# Side-chain swaps in a minibinder against a carboxymuconolactone decarboxylase family protein

The target was a carboxymuconolactone decarboxylase family protein.

Target sequence: MNEPRLKYGQLAPNGLAKMTALEHYLNTETGLEASLLGFVRLKISLMNGCEYCVRVHTAELKKMNETKKRVADVGDWRGSEAYTKRERAALAWAEGVTNIQEGHAPDAVYDELREHFDEVETVNLTLAITTMNAWNRIAISLGRGPEQESSGQGVAALTGATEPGGVKG

Starting binder sequence: SENERLFRRLKRQIKRTMRQIERASRKKRKSKGKEAERYAKLLKRLYRRLISLVAQYFITERKIDEEKAAQ

Predicted complex (target, then binder):
């Protein structure tokens, strides 16, 4: 059977609705660049191995007219010259926070981040990182089937970013 | 079914509410004082509405799945 372990949105609709609202806040109220968030989310999804999430965030970056090289290289961003210092700092921070047990978000990574992100931006970027990890982890641990792919996650699923035809109100 | 029609309506309402939040957020950033406070209050109401609509979306989806399973 290729069904999800649990249809977590249907079983905890209020919880998933609040996660969706948090993601929408991150997209609209923080001032963080949409492409920056896209690369951070794609990197985290690659690190965690959420194939659905990788497809979603790859598609989002392509809609922003990001180059194939920048999208293809993000998993090994250190070996690429395609990223700005601000983007590199955010990607390093995404790694440090995602792998929290490996260094407890090292001071050197934090100090480099602060060269490019003010305090408010740092808190909001960290919220975006933890939220993407939460989406990846619930999808991996509880979602396994095509129905989960169709239902989608977060803002992208509700706006039709990953669905044919888009949606108008 | 009635639930399928409701589901489509909820998707439209969610998108509309998300756009309202986006617009209100931009206006809040461009304003100060009393005007910024008015947008902050509007944003609280809009997020409450968004959360309610998205929860209803999931509940309605479950009802649709139950209808299909009963066939």
């Amino acid at each position: 059977m290729n069904e999800p372990r649990l249809k977590y949105g249907q079983l905890a609709p209020n919880g998933l609705a609040k996660m969706t609202a948090l993601e929408h806040y991150l997209n609209t109220e923080t001032g963080l660049e949409a492409s920056l968030l896209g690369f951070v989310r794609l990197k985290i999804s690659l690190m965690n191995g959420c194939e659905y999430c990788v497809r979603v965030h790859t598609a989002e970056l392509k809609k922003m007219n990001e180059t194939k090289k920048r999208v293809a290289d993000v998993g090994d961003w250190r070996g690429s010259e395609a990223y700005t210092k601000r983007e590199r700092a955010a990607l390093a921070w995404a790694e440090g926070v995602t792998n929290i047990q490996e260094g407890h978000a090292p001071d050197a990574v934090y100090d480099e981040l602060r060269e490019h992100f003010d305090e408010v931006e740092t808190v909001n970027l960290t919220l975006a990182i933890t939220t993407m990890n939460a989406w990846n982890r619930i999808a991996i641990s509880l979602g396994r089937g095509p129905e989960q792919e169709s239902s989608g996650q977060g803002v992208a699923a509700l706006t039709g970013a990953t669905e044919p035809g888009g949606v108008k109100g | 079914s009635e639930n399928e029609r409701l589901f489509r309506r909820l998707k439209r309402q969610i998108k509309r509410t998300m756009r309202q939040i986006e617009r209100a957020s931009r206006k809040k950033r461009k304003s100060k004082g009393k005007e910024a406070e008015r947008y902050a209050k509007l944003l609280k109401r809009l997020y409450r509405r968004l959360i309610s609509l998205v929860a209803q979306y999931f509940i309605t989806e479950r009802k649709i799945d139950e209808e299909k399973a009963a066939q």

All structures and effects on binding described here were computed, and none was tested experimentally.

## Y47W and L50M

Swapping Y47W and L50M greatly reduced predicted binding. The binder's Y47 had rested against target A21, Y25 and E29, hydrogen bonding to the latter two, while its L50 lay against target A21 and H24. The variant could not be placed reliably, so neither swap could be singled out.

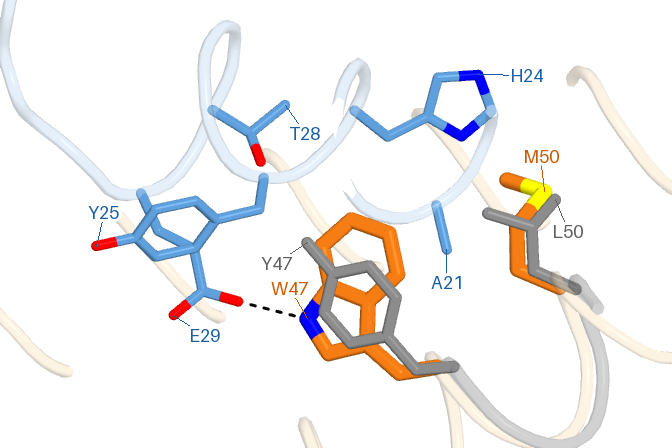
Y47W and L50M near target A21, H24, Y25 and E29, with old side chains gray, new ones orange and target residues blue. Throughout, dashed lines are the polar contacts of just the one model drawn; only those that persist from model to model count as bonds in the text.

## S25A and V54M

The S25A and V54M variant scored far below the parent sequence. Alanine kept contact with target E29 but lacked serine's hydrogen bond to the target T28 backbone. Methionine met the same target residues as valine (A17, T20 and L158), while binder I51 lost contact with target A17. The longer side chain may have crowded this patch.

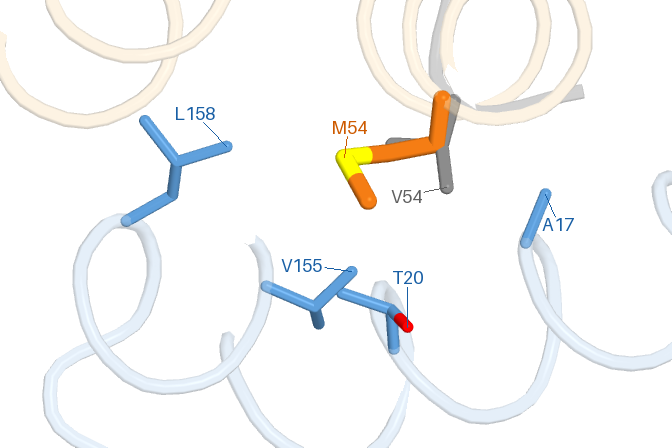
V54M beside target A17, T20 and L158.

## K11A and F58G

K11A with F58G was predicted to be strongly deleterious, and no dependable complex emerged. Binder K11 had made no persistent contact, whereas F58, on helix 2, had covered target G9, P13 and L16. Glycine removes that nonpolar cover and destabilizes helices, making it the likelier cause.

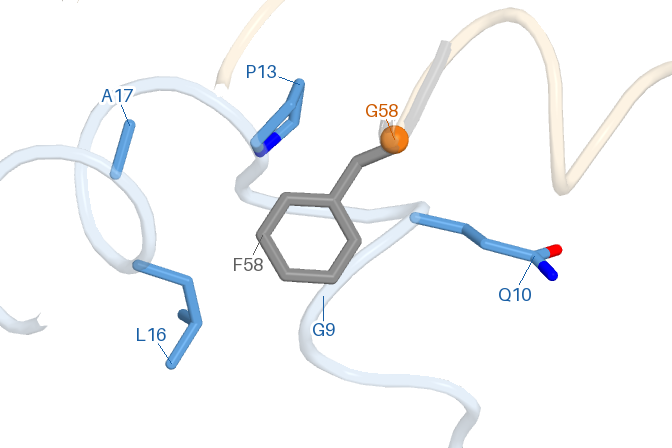
F58G near target G9, P13 and L16, with the variant overlaid on the earlier pose.

## V54I and A55W

V54I and A55W left predicted binding essentially unchanged, but the binder docked differently. Its position 54 moved from target A17, T20 and L158 to R55 and T58, and its position 55 from target P13 and N14 to T58, K62, K68 and V71. Tryptophan may not have fitted where alanine had sat. The swaps were not kept.

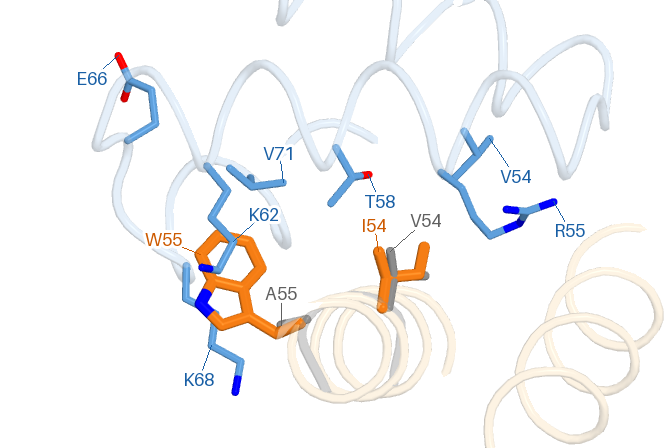
A55W and V54I near target R55, T58, K62 and K68, with the old binder overlaid on the new pose.

## E61D and R62M

Together, E61D and R62M were predicted to be neutral and were not retained. Aspartate preserved glutamate's hydrogen bond to target Q10, and methionine lay against Q10 as arginine had. This suggested that the aliphatic part of binder R62 mattered more than its charge.

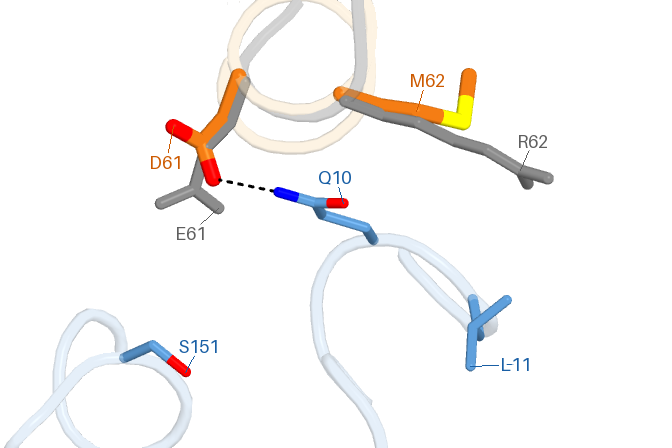
E61D and R62M beside target Q10 and L11.

## Y47T and F58L

Predicted binding was improved by Y47T and F58L, and this variant became the parent sequence. Threonine only grazed target A21 and E29, giving up tyrosine's hydrogen bonds, while binder L43 gained contact with E29. Leucine retained target G9 and P13 and exchanged L16 for V155.

Hydrogen bonds from binder S25 to target T28 and from binder E61 to target Q10 also disappeared. Better nonpolar fit may have outweighed these losses, but neither swap was tested alone.

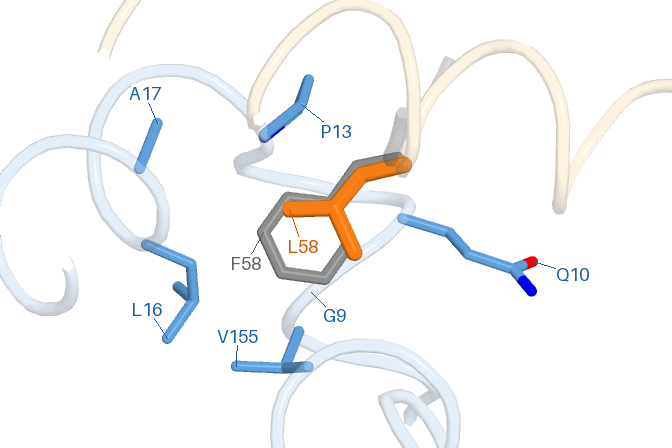
F58L among target G9, P13, L16 and V155.

## L50E and I51W

The L50E and I51W variant was predicted to bind much more weakly, and its placement was uncertain. Binder L50 and I51 had both touched target A21, reaching H24 and K18 respectively. Either a buried carboxylate or a bulky indole could have disrupted this close packing.

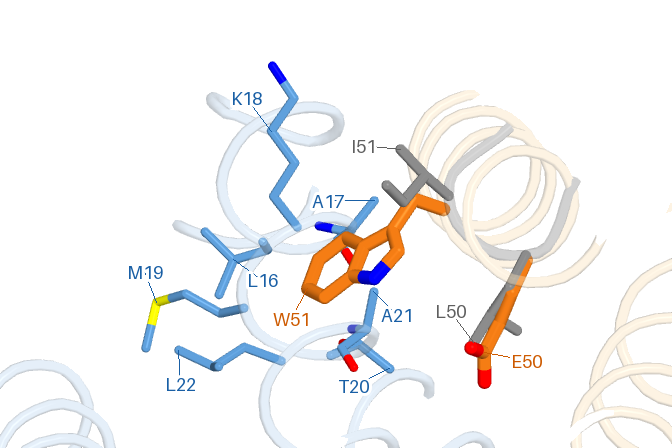
I51W and L50E near target K18 and A21, with the variant overlaid on the earlier pose.

## E61F and D65Y

Introducing E61F and D65Y sharply reduced predicted binding and left no credible docking arrangement. Binder E61 had only brushed the target, but D65 had formed a salt bridge with target K7 and a hydrogen bond with Q10. Tyrosine cannot supply that negative charge, which plausibly contributed to the decline.

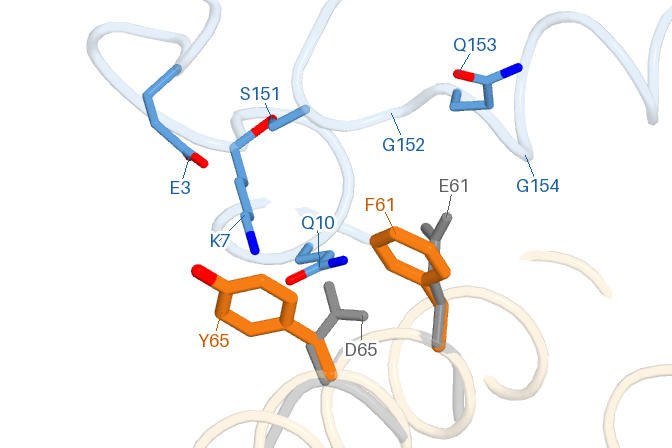
E61F and D65Y near target K7 and Q10, with the variant overlaid on the earlier pose.

## L58W and E61F

With L58W and E61F, the variant scored about level with the parent sequence and was not adopted. Tryptophan kept target G9 and P13, trading V155 for Q10, and phenylalanine reached target E163 and P164. Binder M18 lost contact with target L158. Because E61F was tolerated here, D65Y became the stronger suspect in the preceding variant.

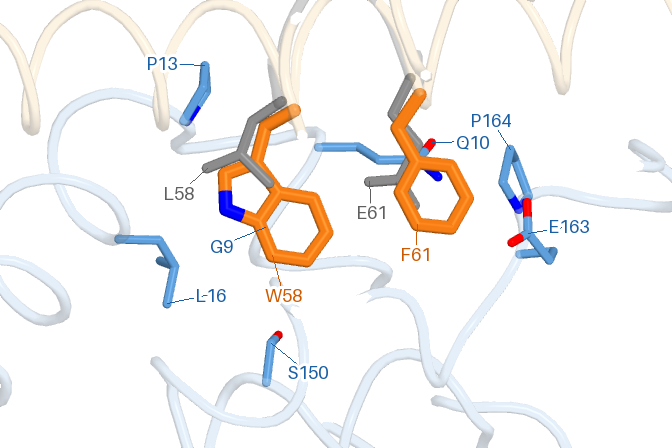
L58W and E61F with target G9, Q10, P13, E163 and P164.

## V54P and L58Q

V54P and L58Q were predicted to be highly deleterious, with no well-defined complex. Binder V54 had packed against target A17, T20 and L158, and binder L58 against G9, P13 and V155. Proline probably distorted helix 2, while glutamine brought a polar amide to a largely nonpolar surface.

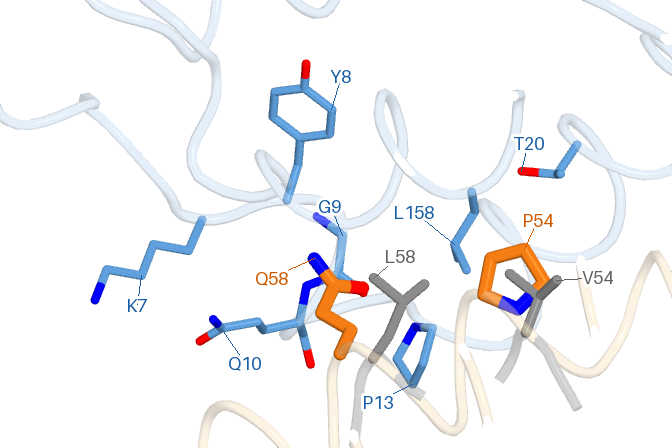
L58Q and V54P near target G9, P13, T20 and L158, with the variant overlaid on the earlier pose.

## I14V and E61D

The I14V and E61D variant was predicted to bind more tightly and replaced the parent sequence. Valine, on helix 1, maintained isoleucine's contact with target L158. Aspartate hydrogen bonded to target Q10, which glutamate had by then only skimmed. The restored bond could explain the gain, although a contribution from I14V could not be excluded. E61D had been neutral alongside R62M, when glutamate still made that bond.

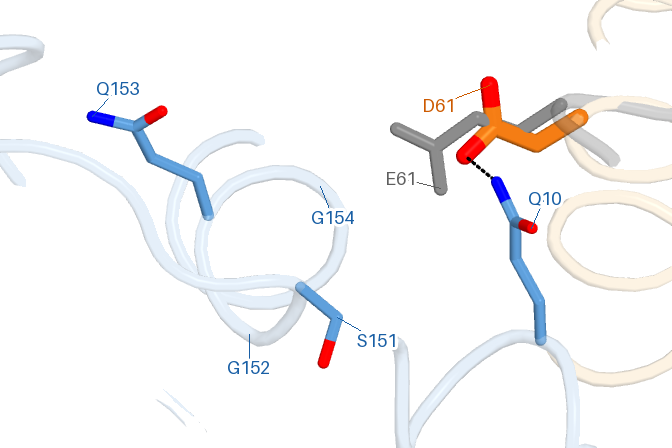
E61D beside target Q10, S151 and G154.

## R29E and T47I

Predicted binding fell steeply with R29E and T47I. Binder R29 had donated a hydrogen bond to the target T28 backbone, whereas glutamate made no lasting contact and may have been repelled by target E29. Isoleucine, like threonine, was marginal to the interface. Binder S25 and L43 both lost their packing against target E29.

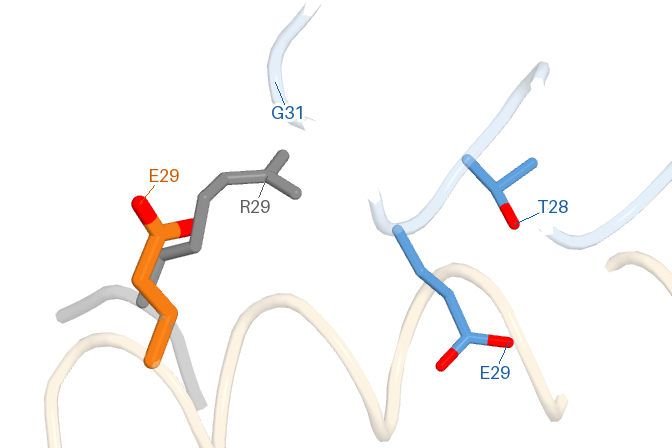
R29E near target T28, E29 and G31.

## S25A and K44V

The variant carrying S25A and K44V scored above the parent sequence, and both swaps were carried forward. Serine had touched target T28 and E29, and alanine touched only E29. Neither residue at binder position 44 contacted the target consistently, so the contacts did not explain the gain.

Alanine may have stabilized helix 1 at little cost, since serine's hydrogen bond had already gone. This result also cast suspicion on V54M in the earlier S25A variant, though the parent sequence had differed.

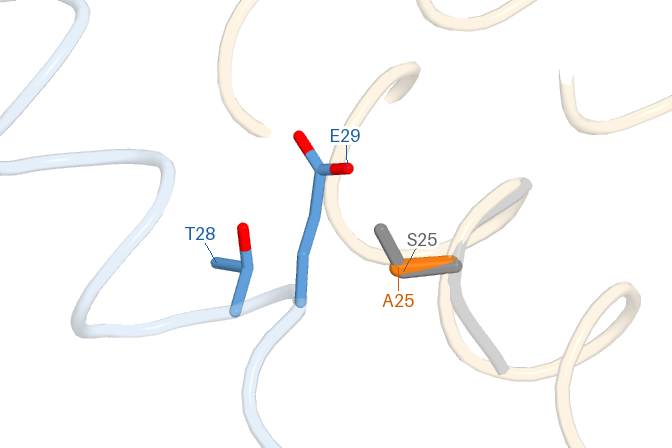
S25A beside target T28 and E29.

## E22A and V54L

E22A and V54L reduced predicted binding. Alanine still touched target T28, as glutamate had. Leucine kept target A17 and T20 but lost valine's contact with L158, and binder L58 lost target G154. Valine's compact shape may have bridged these target segments better.

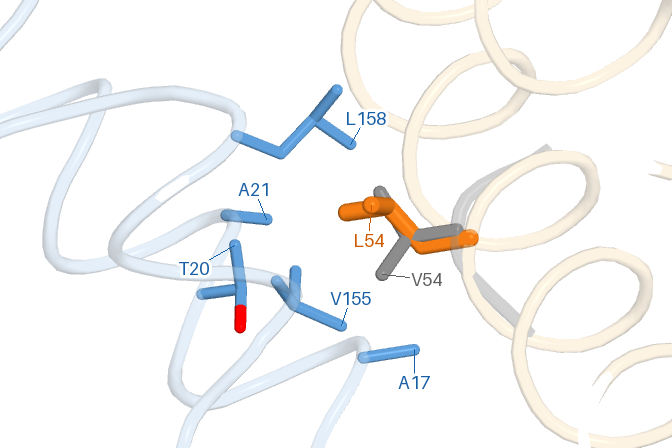
V54L among target A17, T20 and L158.

## A25Y and Y57I

A25Y combined with Y57I was predicted to bind far more weakly, and the binder shifted. The new tyrosine kept alanine's contact with target E29 and added a hydrogen bond to its backbone. Isoleucine, however, lost the packing of binder Y57 against target G154 and L158, along with its hydrogen bond to the G154 backbone.

Binder R29, L43 and L58 also lost interactions with target T28, E29 and G154, respectively. Added bulk at position 25, the missing tyrosine at 57, or both could have been responsible.

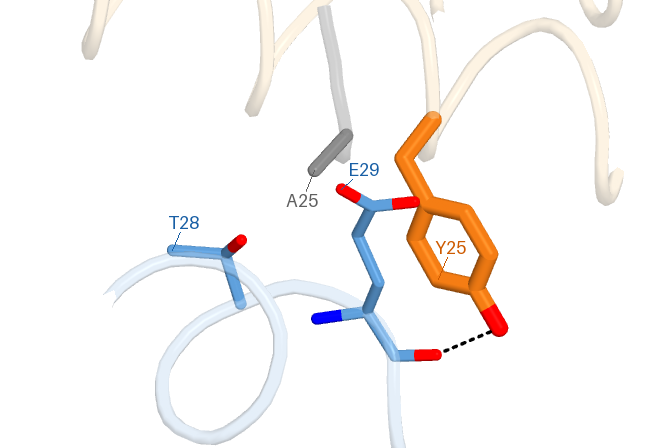
A25Y next to target T28 and E29.

## M18H and V54M

The pairing of M18H and V54M scored well below the parent sequence and yielded no trustworthy pose. Binder M18 had packed against target H24 and L158, with its backbone hydrogen bonded to H24. Histidine is more polar and less flexible, and may have fitted poorly. V54M, at the target A17, T20 and L158 patch, again accompanied a large decline.

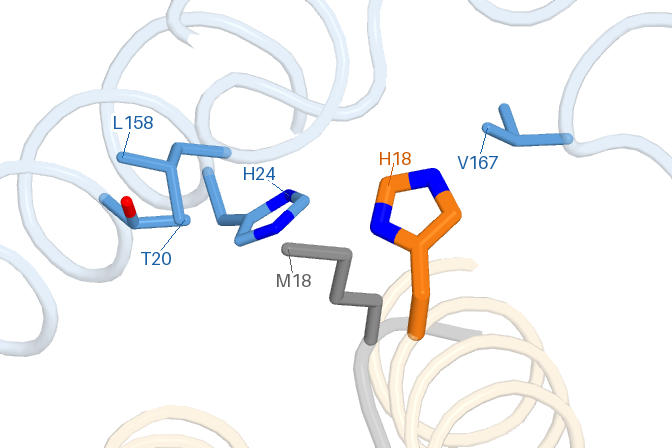
M18H near target T20, H24 and L158.

## I51Y and R62L

I51Y and R62L were predicted to be severely deleterious, leaving the binder's position unresolved. Binder I51 had lain against target K18 and A21, and binder R62 against Q10. Methionine had been tolerated at position 62, whereas both variants with an aromatic at 51 fared badly, pointing tentatively to crowding there.

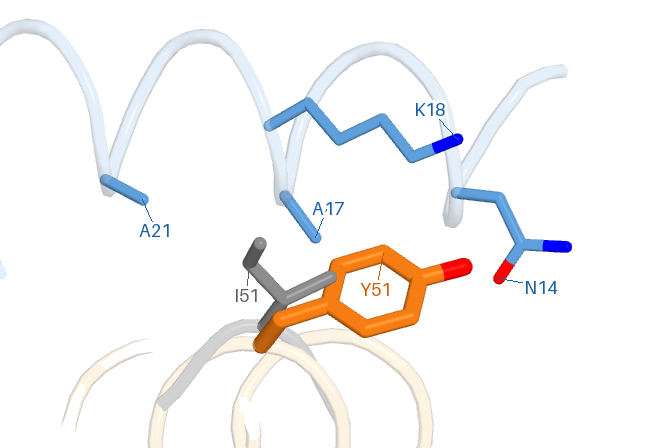
I51Y near target K18 and A21, with the variant overlaid on the earlier pose.

## A25L and I59F

A25L and I59F markedly reduced predicted binding. Leucine touched target T28 as well as E29, but phenylalanine made only slight contact with target P13, against which isoleucine had packed. Binder M18 lost its backbone hydrogen bond to target H24, and binder L43 and L58 lost target E29 and G154. The larger side chains may have kept the helices from seating closely.

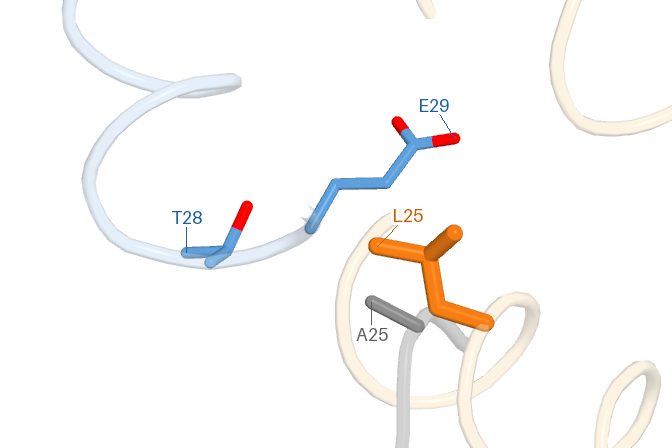
A25L beside target T28 and E29.

## The final design and the target's preferences

The best design carried I14V, S25A, K44V, Y47T, F58L and E61D. It scored far above the starting binder, with a confidently predicted interface.

Final binder sequence: SENERLFRRLKRQVKRTMRQIERAARKKRKSKGKEAERYAKLLVRLTRRLISLVAQYLITDRKIDEEKAAQ

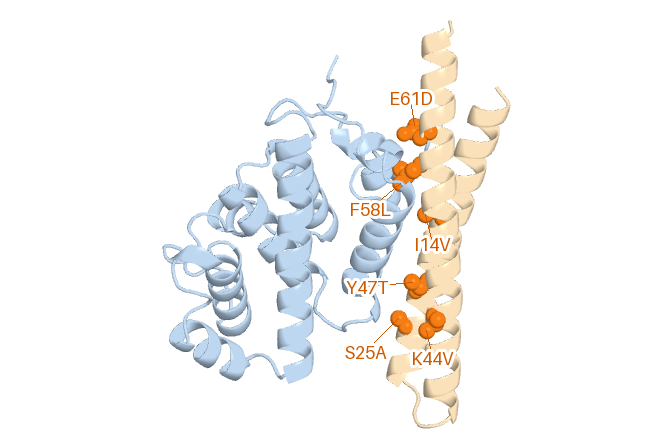
The final complex, with the target pale blue, the binder pale orange and side chains that differ from the start as orange spheres.

Because swaps came in pairs, preferences at single positions remained inferences. The predictions favored a closely fitted nonpolar core. On binder helix 2, L50 and I51 flanked target A21, V54 bridged target A17, T20 and L158, and L58 and I59 covered target P13. Position 58 appeared to need a sizeable hydrophobic side chain, while position 54 did best with compact valine. On helix 1, V14, M18 and I21 covered target L158 and H24, and a small residue at 25 suited the approach to target E29.

Around this core, the predictions favored hydrogen bond donors at binder R29 and Y57, facing the backbone of target T28 and G154, and short acidic side chains at binder 61 and 65, facing target Q10 and K7. They argued against added bulk at binder positions 25, 51, 54 and 59, charged or polar replacements in the core, glycine or proline within helix 2, and loss of the charges at 29 and 65.